The target is an anti-sigma factor from Nocardiaceae.

Target sequence: MTTLPTDLHAGSTIPTLACIRVRAAADQLSTLRGMTCNIAYNHGFDVDGVADLELAIDEAASMLIALAAPGTDITCTFTAPENALRIAVSAISTAEQPAGKSSFSWFVLESLTDHAELDVVRQGAIAYIGTDDAPRRDATNAATVTVTLQKNLLQRPE

Starting minibinder sequence: MLVKPEKLADNRYYFELDNGTRFIASSDDDDDDNSITIEIIILSPSVDYDTATAILDIARAFRDL

Predicted starting complex, target first:
């Protein structure tokens, strides 16, 4: 009903294939690789594409584990834009300067995928500073760091 | 691999596999259209490759209920 043309609607709604949450710890990397392999294979990637995505999730998750606030989780969201797989890996970080795009890890991510993006969003709800004895100072200085990777399929007939 | 589900809420189940792996799977059908999202929370340390694949297969089968 809005003013947008409806005949260009393809790809405007991006389906979510899965959302996976694990502890931000190195012992979870094998879990993320296995799930990425399964999802990528079912999404139509060949063995080389699956291998690239396994390496990419391993590198992105490792980067975020190093940034993650202790005791927090990493969330991996798999979405299916047109003829592609998109993986958004998110962590909560209390680091003063979360990692930027100039690292060697970022170069690796860009070599394994078609697009890599870094997004840092400061928490919107920093207003609560505890009036109790509860230790909540780290939560008020937190940011959500998201690495978004996308790898395109060649063709998806039918 | 044996599955022992326990209902936590509407569309949210706890699973414990006979190898000791524990996870929560939920489906969210409150999206804009009929898209159903699988959300999986891994509760176990270190899950091997074959178990990770089994978790996804179980979650997909659960979603289709």

All structures and binding outcomes described here are computational predictions, and none has been measured.

The first candidate carries S44R, and the predicted outcome is a large loss of binding to the target. In the starting design, S44 lies in the binder loop between the fourth strand and the helix, where its backbone hydrogen-bonds to target Q28. With arginine there, the binder cannot be placed reliably on the target. The loop may be unable to accommodate a long, charged side chain, although there are no dependable contacts against which to check this. The starting design remains the incumbent.

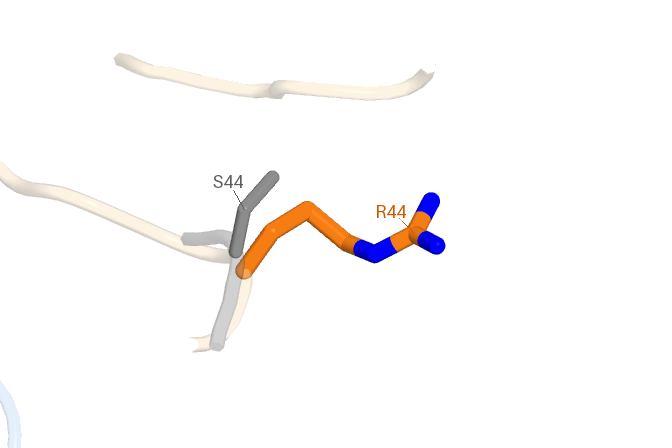
Close-up of S44R, with the old side chain in gray and the new in orange; target residues, blue in these views, are here too distant to be drawn. Here and below, any dashes link polar atoms that lie close in one sampled model; some don't hold up in repeat predictions, and the text doesn't count them.

With L56M, predicted binding stays where it was. L56 of the binder helix rests against target M35, N38 and I39, and methionine reaches the same residues. A flexible hydrophobic side chain of similar size appears to serve equally well. Added contacts from binder P45 and S46 to target R23 and D27, respectively, bring no net benefit, and the mutation is not kept.

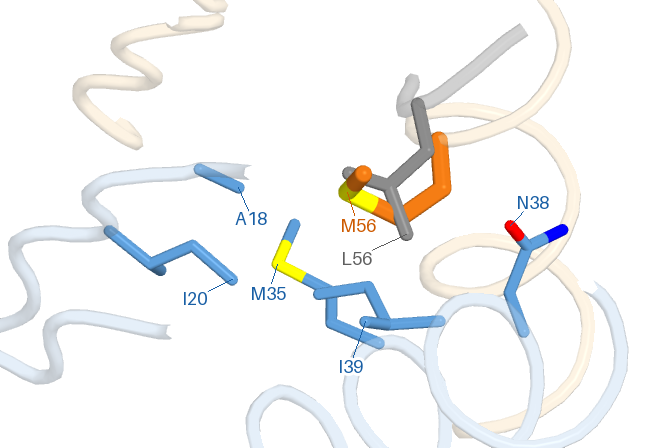
L56M shown with target A18, I20, M35, N38 and I39.

The I42Y candidate registers no real change from the incumbent in modelled binding. On the binder's fourth strand, I42 pairs its backbone with target R21 and packs against target V22, T31 and M35. Tyrosine holds no stable contact, perhaps because its ring fits poorly there, and the binder shifts. Binder I36 takes over from I40 in pairing with target C19, which may help compensate. The tie thus reflects a different arrangement, and I42 is retained.

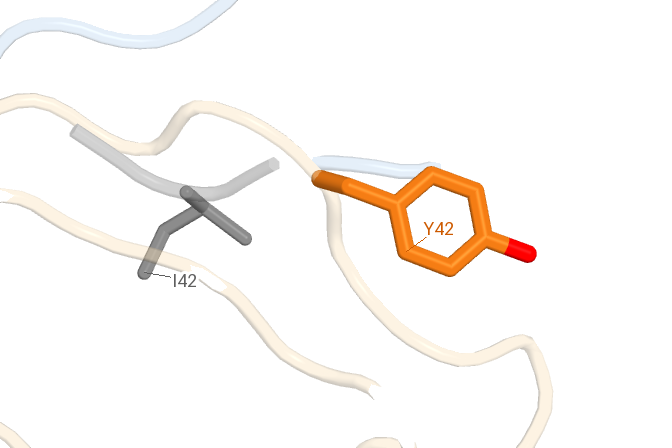
I42Y, with the old binder superimposed on the new pose and no target residue near enough to draw.

Carrying A52Y, the binder is predicted to underperform the incumbent. A52 faces from the binder helix onto G34 and M35 of a target helix. Tyrosine extends to target T31 and N38 and hydrogen-bonds to the backbone of target S30, but binder V47 loses its bond to S30, while binder Y49 and T37 lose their packing against target G34 and T16. Because glycine lets helices approach closely, the bulky ring probably disturbs a snug fit. Alanine stays.

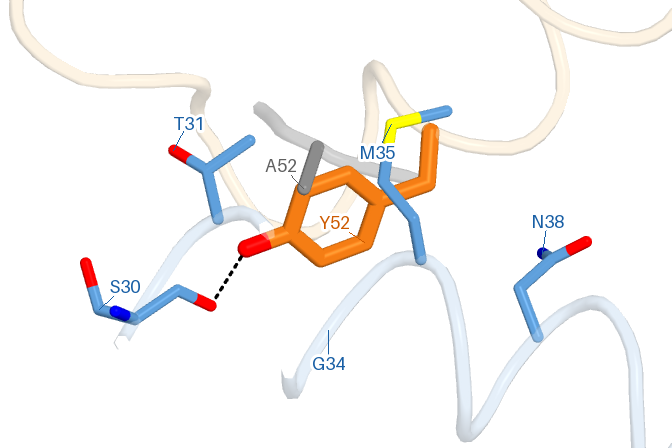
A52Y shown with target S30, T31, G34, M35 and N38.

The computed outcome of I40N is a loss of binding. Binder I40 forms backbone hydrogen bonds with C19 and R21 of a target strand and lays its side chain against target I20. Asparagine keeps only the pairing with R21, and binder I36 and I38 acquire backbone bonds to target C19 and R21, suggesting that the strands slip in register. The hydrophobic side chain may therefore help hold the alignment, and the mutation is discarded.

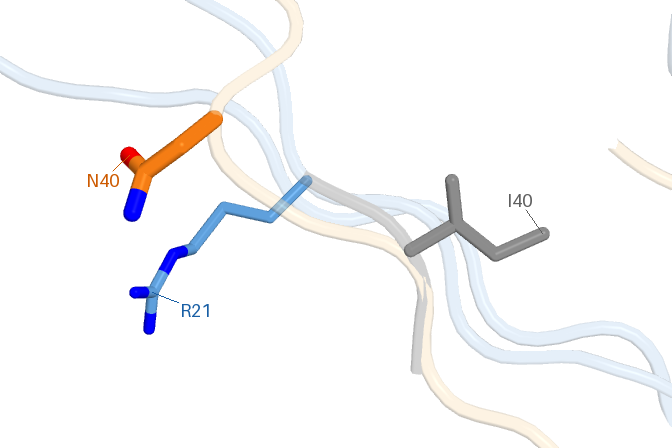
I40N beside target R21, with the old binder superimposed on the new pose.

When Y49E is introduced, predicted binding holds steady. Y49, early in the binder helix, lies against target G34 and C37. Glutamate keeps the G34 contact and forms a salt bridge with target R33, but it also sits near the negative charge of target E54. The attraction plausibly offsets the repulsion and the lost packing, and the incumbent is unchanged.

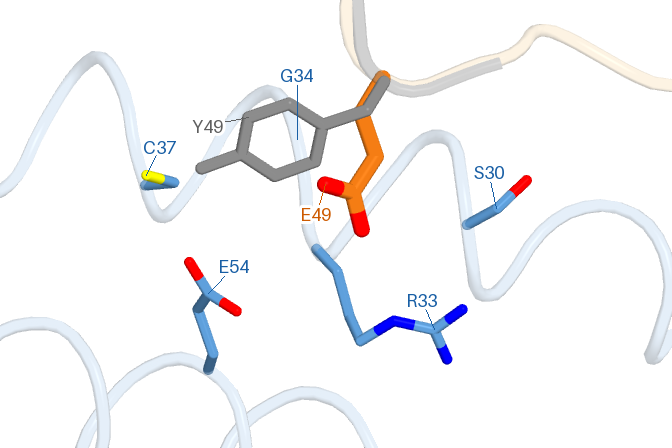
Y49E shown with target S30, R33, G34, C37 and E54.

L56A represents a predicted regression from the incumbent. Alanine on the binder helix still touches target M35 and N38 but no longer reaches target I39. New contacts from binder P45, R60 and R63 do not make up the difference. Since leucine and methionine both span this patch and fare alike, the position seems to need a hydrophobic side chain of some length. Leucine is kept.

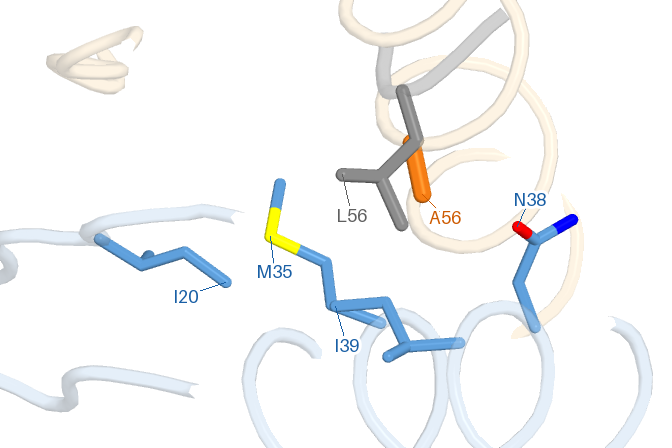
L56A shown with target I20, M35, N38 and I39.

With E39K, the binder is expected to perform like the incumbent. Although this residue belongs to the binder's pairing strand, glutamate and lysine alike only graze target C19, which probably explains why reversing the charge matters so little. Contacts gained elsewhere, including a hydrogen bond from binder T37 to the backbone of target T16, yield no advantage, and E39 remains.

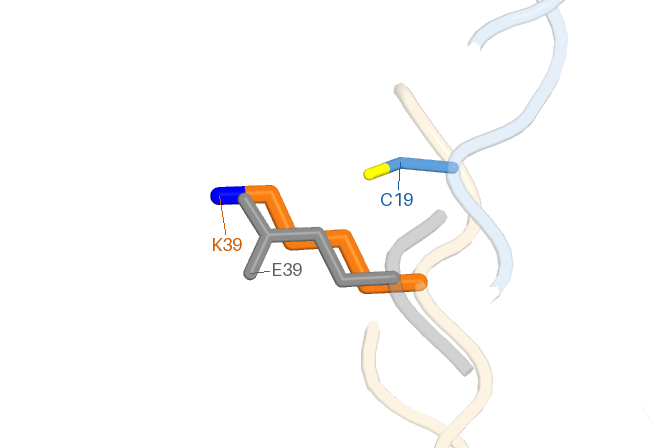
E39K beside target C19.

The outcome of A52V is no real change in predicted binding. Valine preserves alanine's contacts with target G34 and M35 and adds target T31, while binder V47 loses its hydrogen bond to target S30. A modest nonpolar enlargement seems tolerable where tyrosine is not, with the extra packing perhaps balancing the lost bond. The incumbent stands.

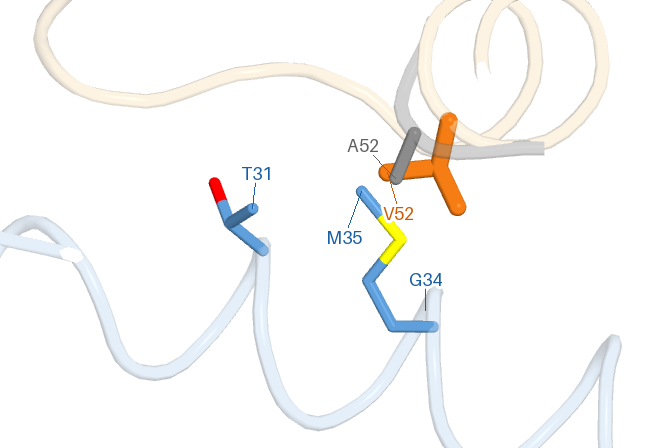
A52V shown with target T31, G34 and M35.

With V47L, modelled binding goes down. V47 sits in the binder loop, hydrogen-bonding through its backbone to target S30 and T31 and packing against T31. Leucine keeps the packing and the bond to S30 but loses the bond to T31. Its longer, differently branched side chain may push the loop backbone out of position, so that even a conservative exchange has a cost. Valine is retained.

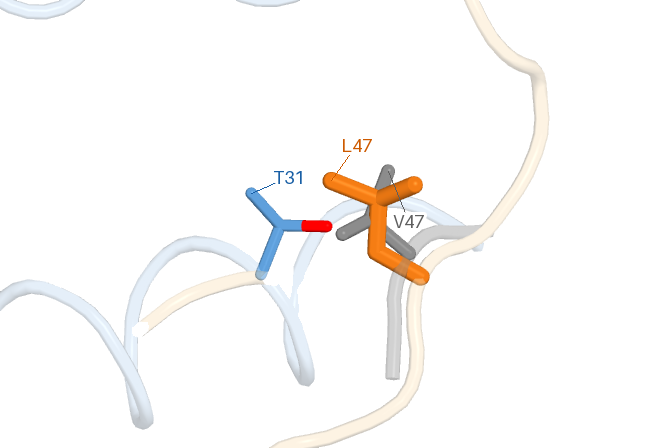
V47L beside target T31.

A52K marks a large predicted regression from the incumbent. Whereas alanine fits against target G34 and M35, the lysine candidate yields no trustworthy model of the complex. A likely reason is that lysine brings both length and an uncompensated charge into the narrow space between the helices. The mutation is dropped.

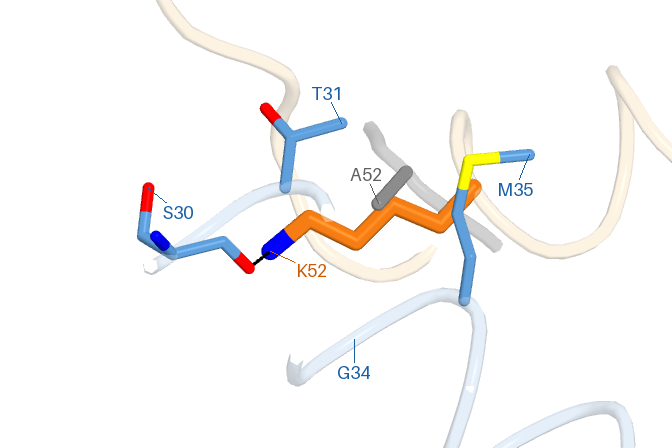
A52K shown with target S30, T31, G34 and M35.

Bearing A52I, the binder is computed to perform much as the incumbent does. Isoleucine, like valine, adds target T31 to the contacts with G34 and M35 and costs binder V47 its bond to target S30. Binder I55 also loses its packing against target M35. Added aliphatic bulk again appears to trade one contact for another, and A52 stays.

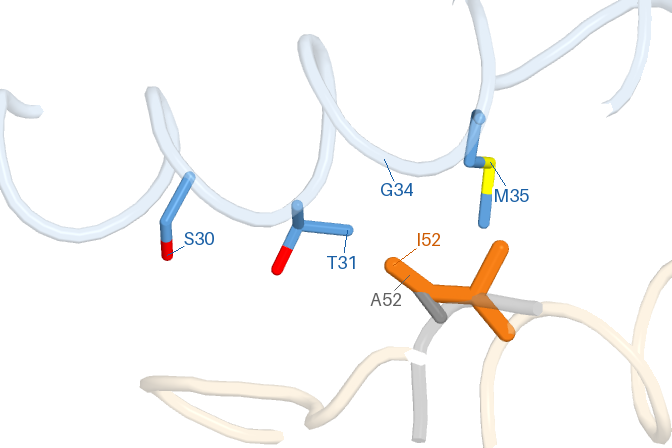
A52I shown with target S30, T31, G34 and M35.

The predicted outcome of I38L is a gain in binding to the target. This residue of the binder's fourth strand pairs its backbone with target C19 both before and after the mutation, so the contacts do not explain the improvement. Leucine may simply sit more comfortably beside the target strand. The I38L candidate becomes the incumbent.

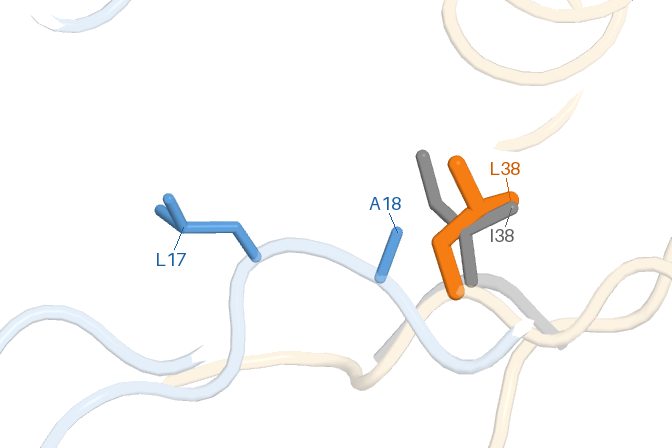
I38L shown with target L17 and A18.

When A52N is added to this new incumbent, predicted binding falls. Asparagine touches target G34 and M35 just as alanine does. Size alone is an unlikely cause, given that valine and isoleucine are tolerated. More plausibly, the polar amide gives up its contact with water without finding a hydrogen-bond partner on the target. The mutation is not carried forward.

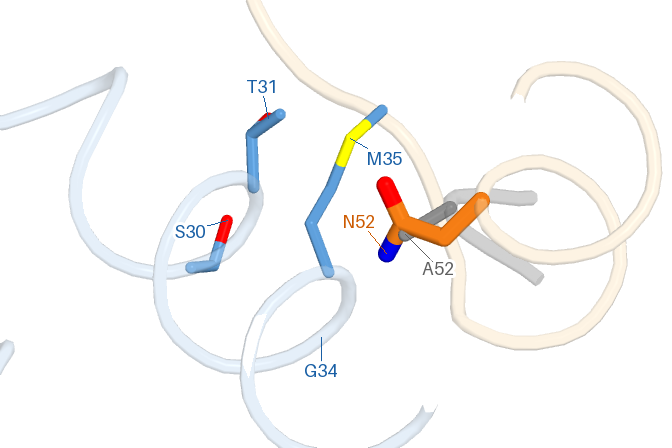
A52N shown with target S30, T31, G34 and M35.

S46G registers as a predicted improvement on the incumbent. In the binder loop, S46 makes a backbone-to-backbone hydrogen bond with target D27. Glycine still bonds to D27 through its own backbone, while binder I42 loses its packing against target M35. These changes offer no clear explanation, although glycine permits backbone angles that could let the loop settle with less strain. The incumbent now carries I38L/S46G.

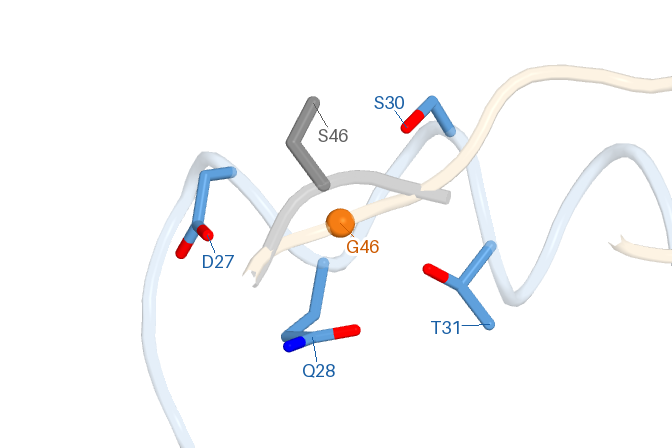
S46G shown with target D27, Q28, S30 and T31.

With F62I, the binder is predicted to outperform the incumbent. Neither phenylalanine nor isoleucine at this position, late in the binder helix, makes lasting contact with the target. Binder L38, however, gains a backbone hydrogen bond with target L17, extending the strand pairing. The effect is presumably indirect, perhaps arising from altered packing within the binder. F62I joins the retained mutations.

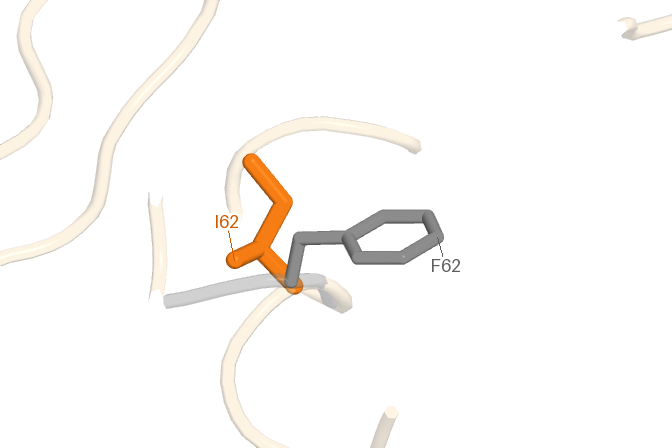
F62I, with no target residue near enough to draw.

The outcome of Y49N is no appreciable change in computed binding. In the incumbent, binder Y49 packs against target G34, C37 and E54 and hydrogen-bonds to E54, whereas asparagine merely brushes G34. Taken with the neutral result for glutamate, this suggests that the tyrosine contributes less than its contacts imply. The mutation is not adopted.

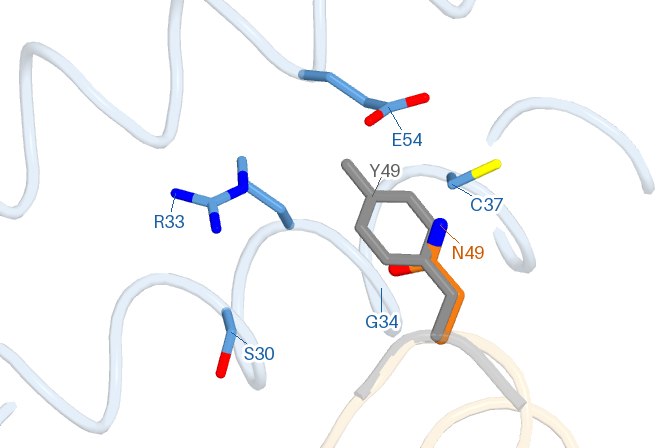
Y49N shown with target S30, R33, G34, C37 and E54.

The best design overall is I38L/S46G/F62I, which has a confidently modelled interface and is predicted to bind far better than the starting design.

Final sequence: MLVKPEKLADNRYYFELDNGTRFIASSDDDDDDNSITLEIIILSPGVDYDTATAILDIARAIRDL

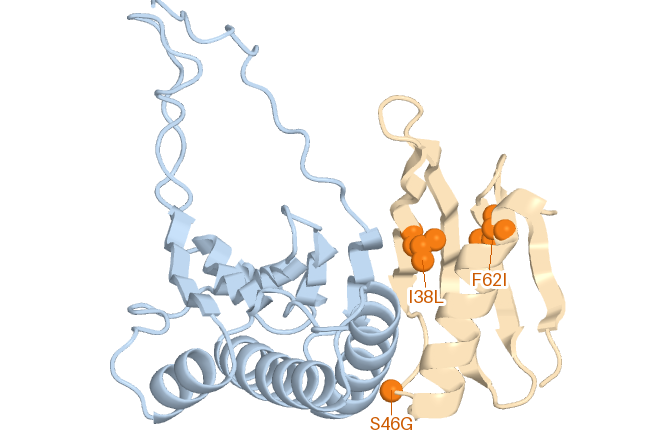
The whole final complex, with the target in pale blue, the binder in pale orange and the side chains changed by I38L/S46G/F62I as orange spheres.

Against this target, the predictions favor a binder that combines a pairing strand, a close-fitting loop and a helix. Binder residues 38, 40 and 42 pair their backbones with target L17, C19 and R21, and aliphatic side chains suit them. Leucine is preferred to isoleucine at 38, while isoleucine at 40 and 42 preserves an arrangement that asparagine and tyrosine, respectively, disturb, though only the asparagine lowers predicted binding. The loop meets target D27, Q28, S30 and T31 mainly through its backbone and fares best with serine at 44, glycine at 46 and valine at 47. Arginine at 44 and leucine at 47 are to be avoided.

On the binder helix, the predictions favor a small or moderately sized aliphatic residue at 52, opposite target G34 and M35. Alanine suffices, whereas tyrosine, asparagine and especially lysine are disfavored. Binder position 56 calls for a longer hydrophobic side chain, leucine or methionine, that reaches target I39. Binder I55 and R60 contact target M35 and N38, but their preferences are untested, and positions 39 and 49 tolerate the replacements tried. Away from the interface, isoleucine is favored over phenylalanine at binder position 62, possibly because it helps the strand pair more fully with the target.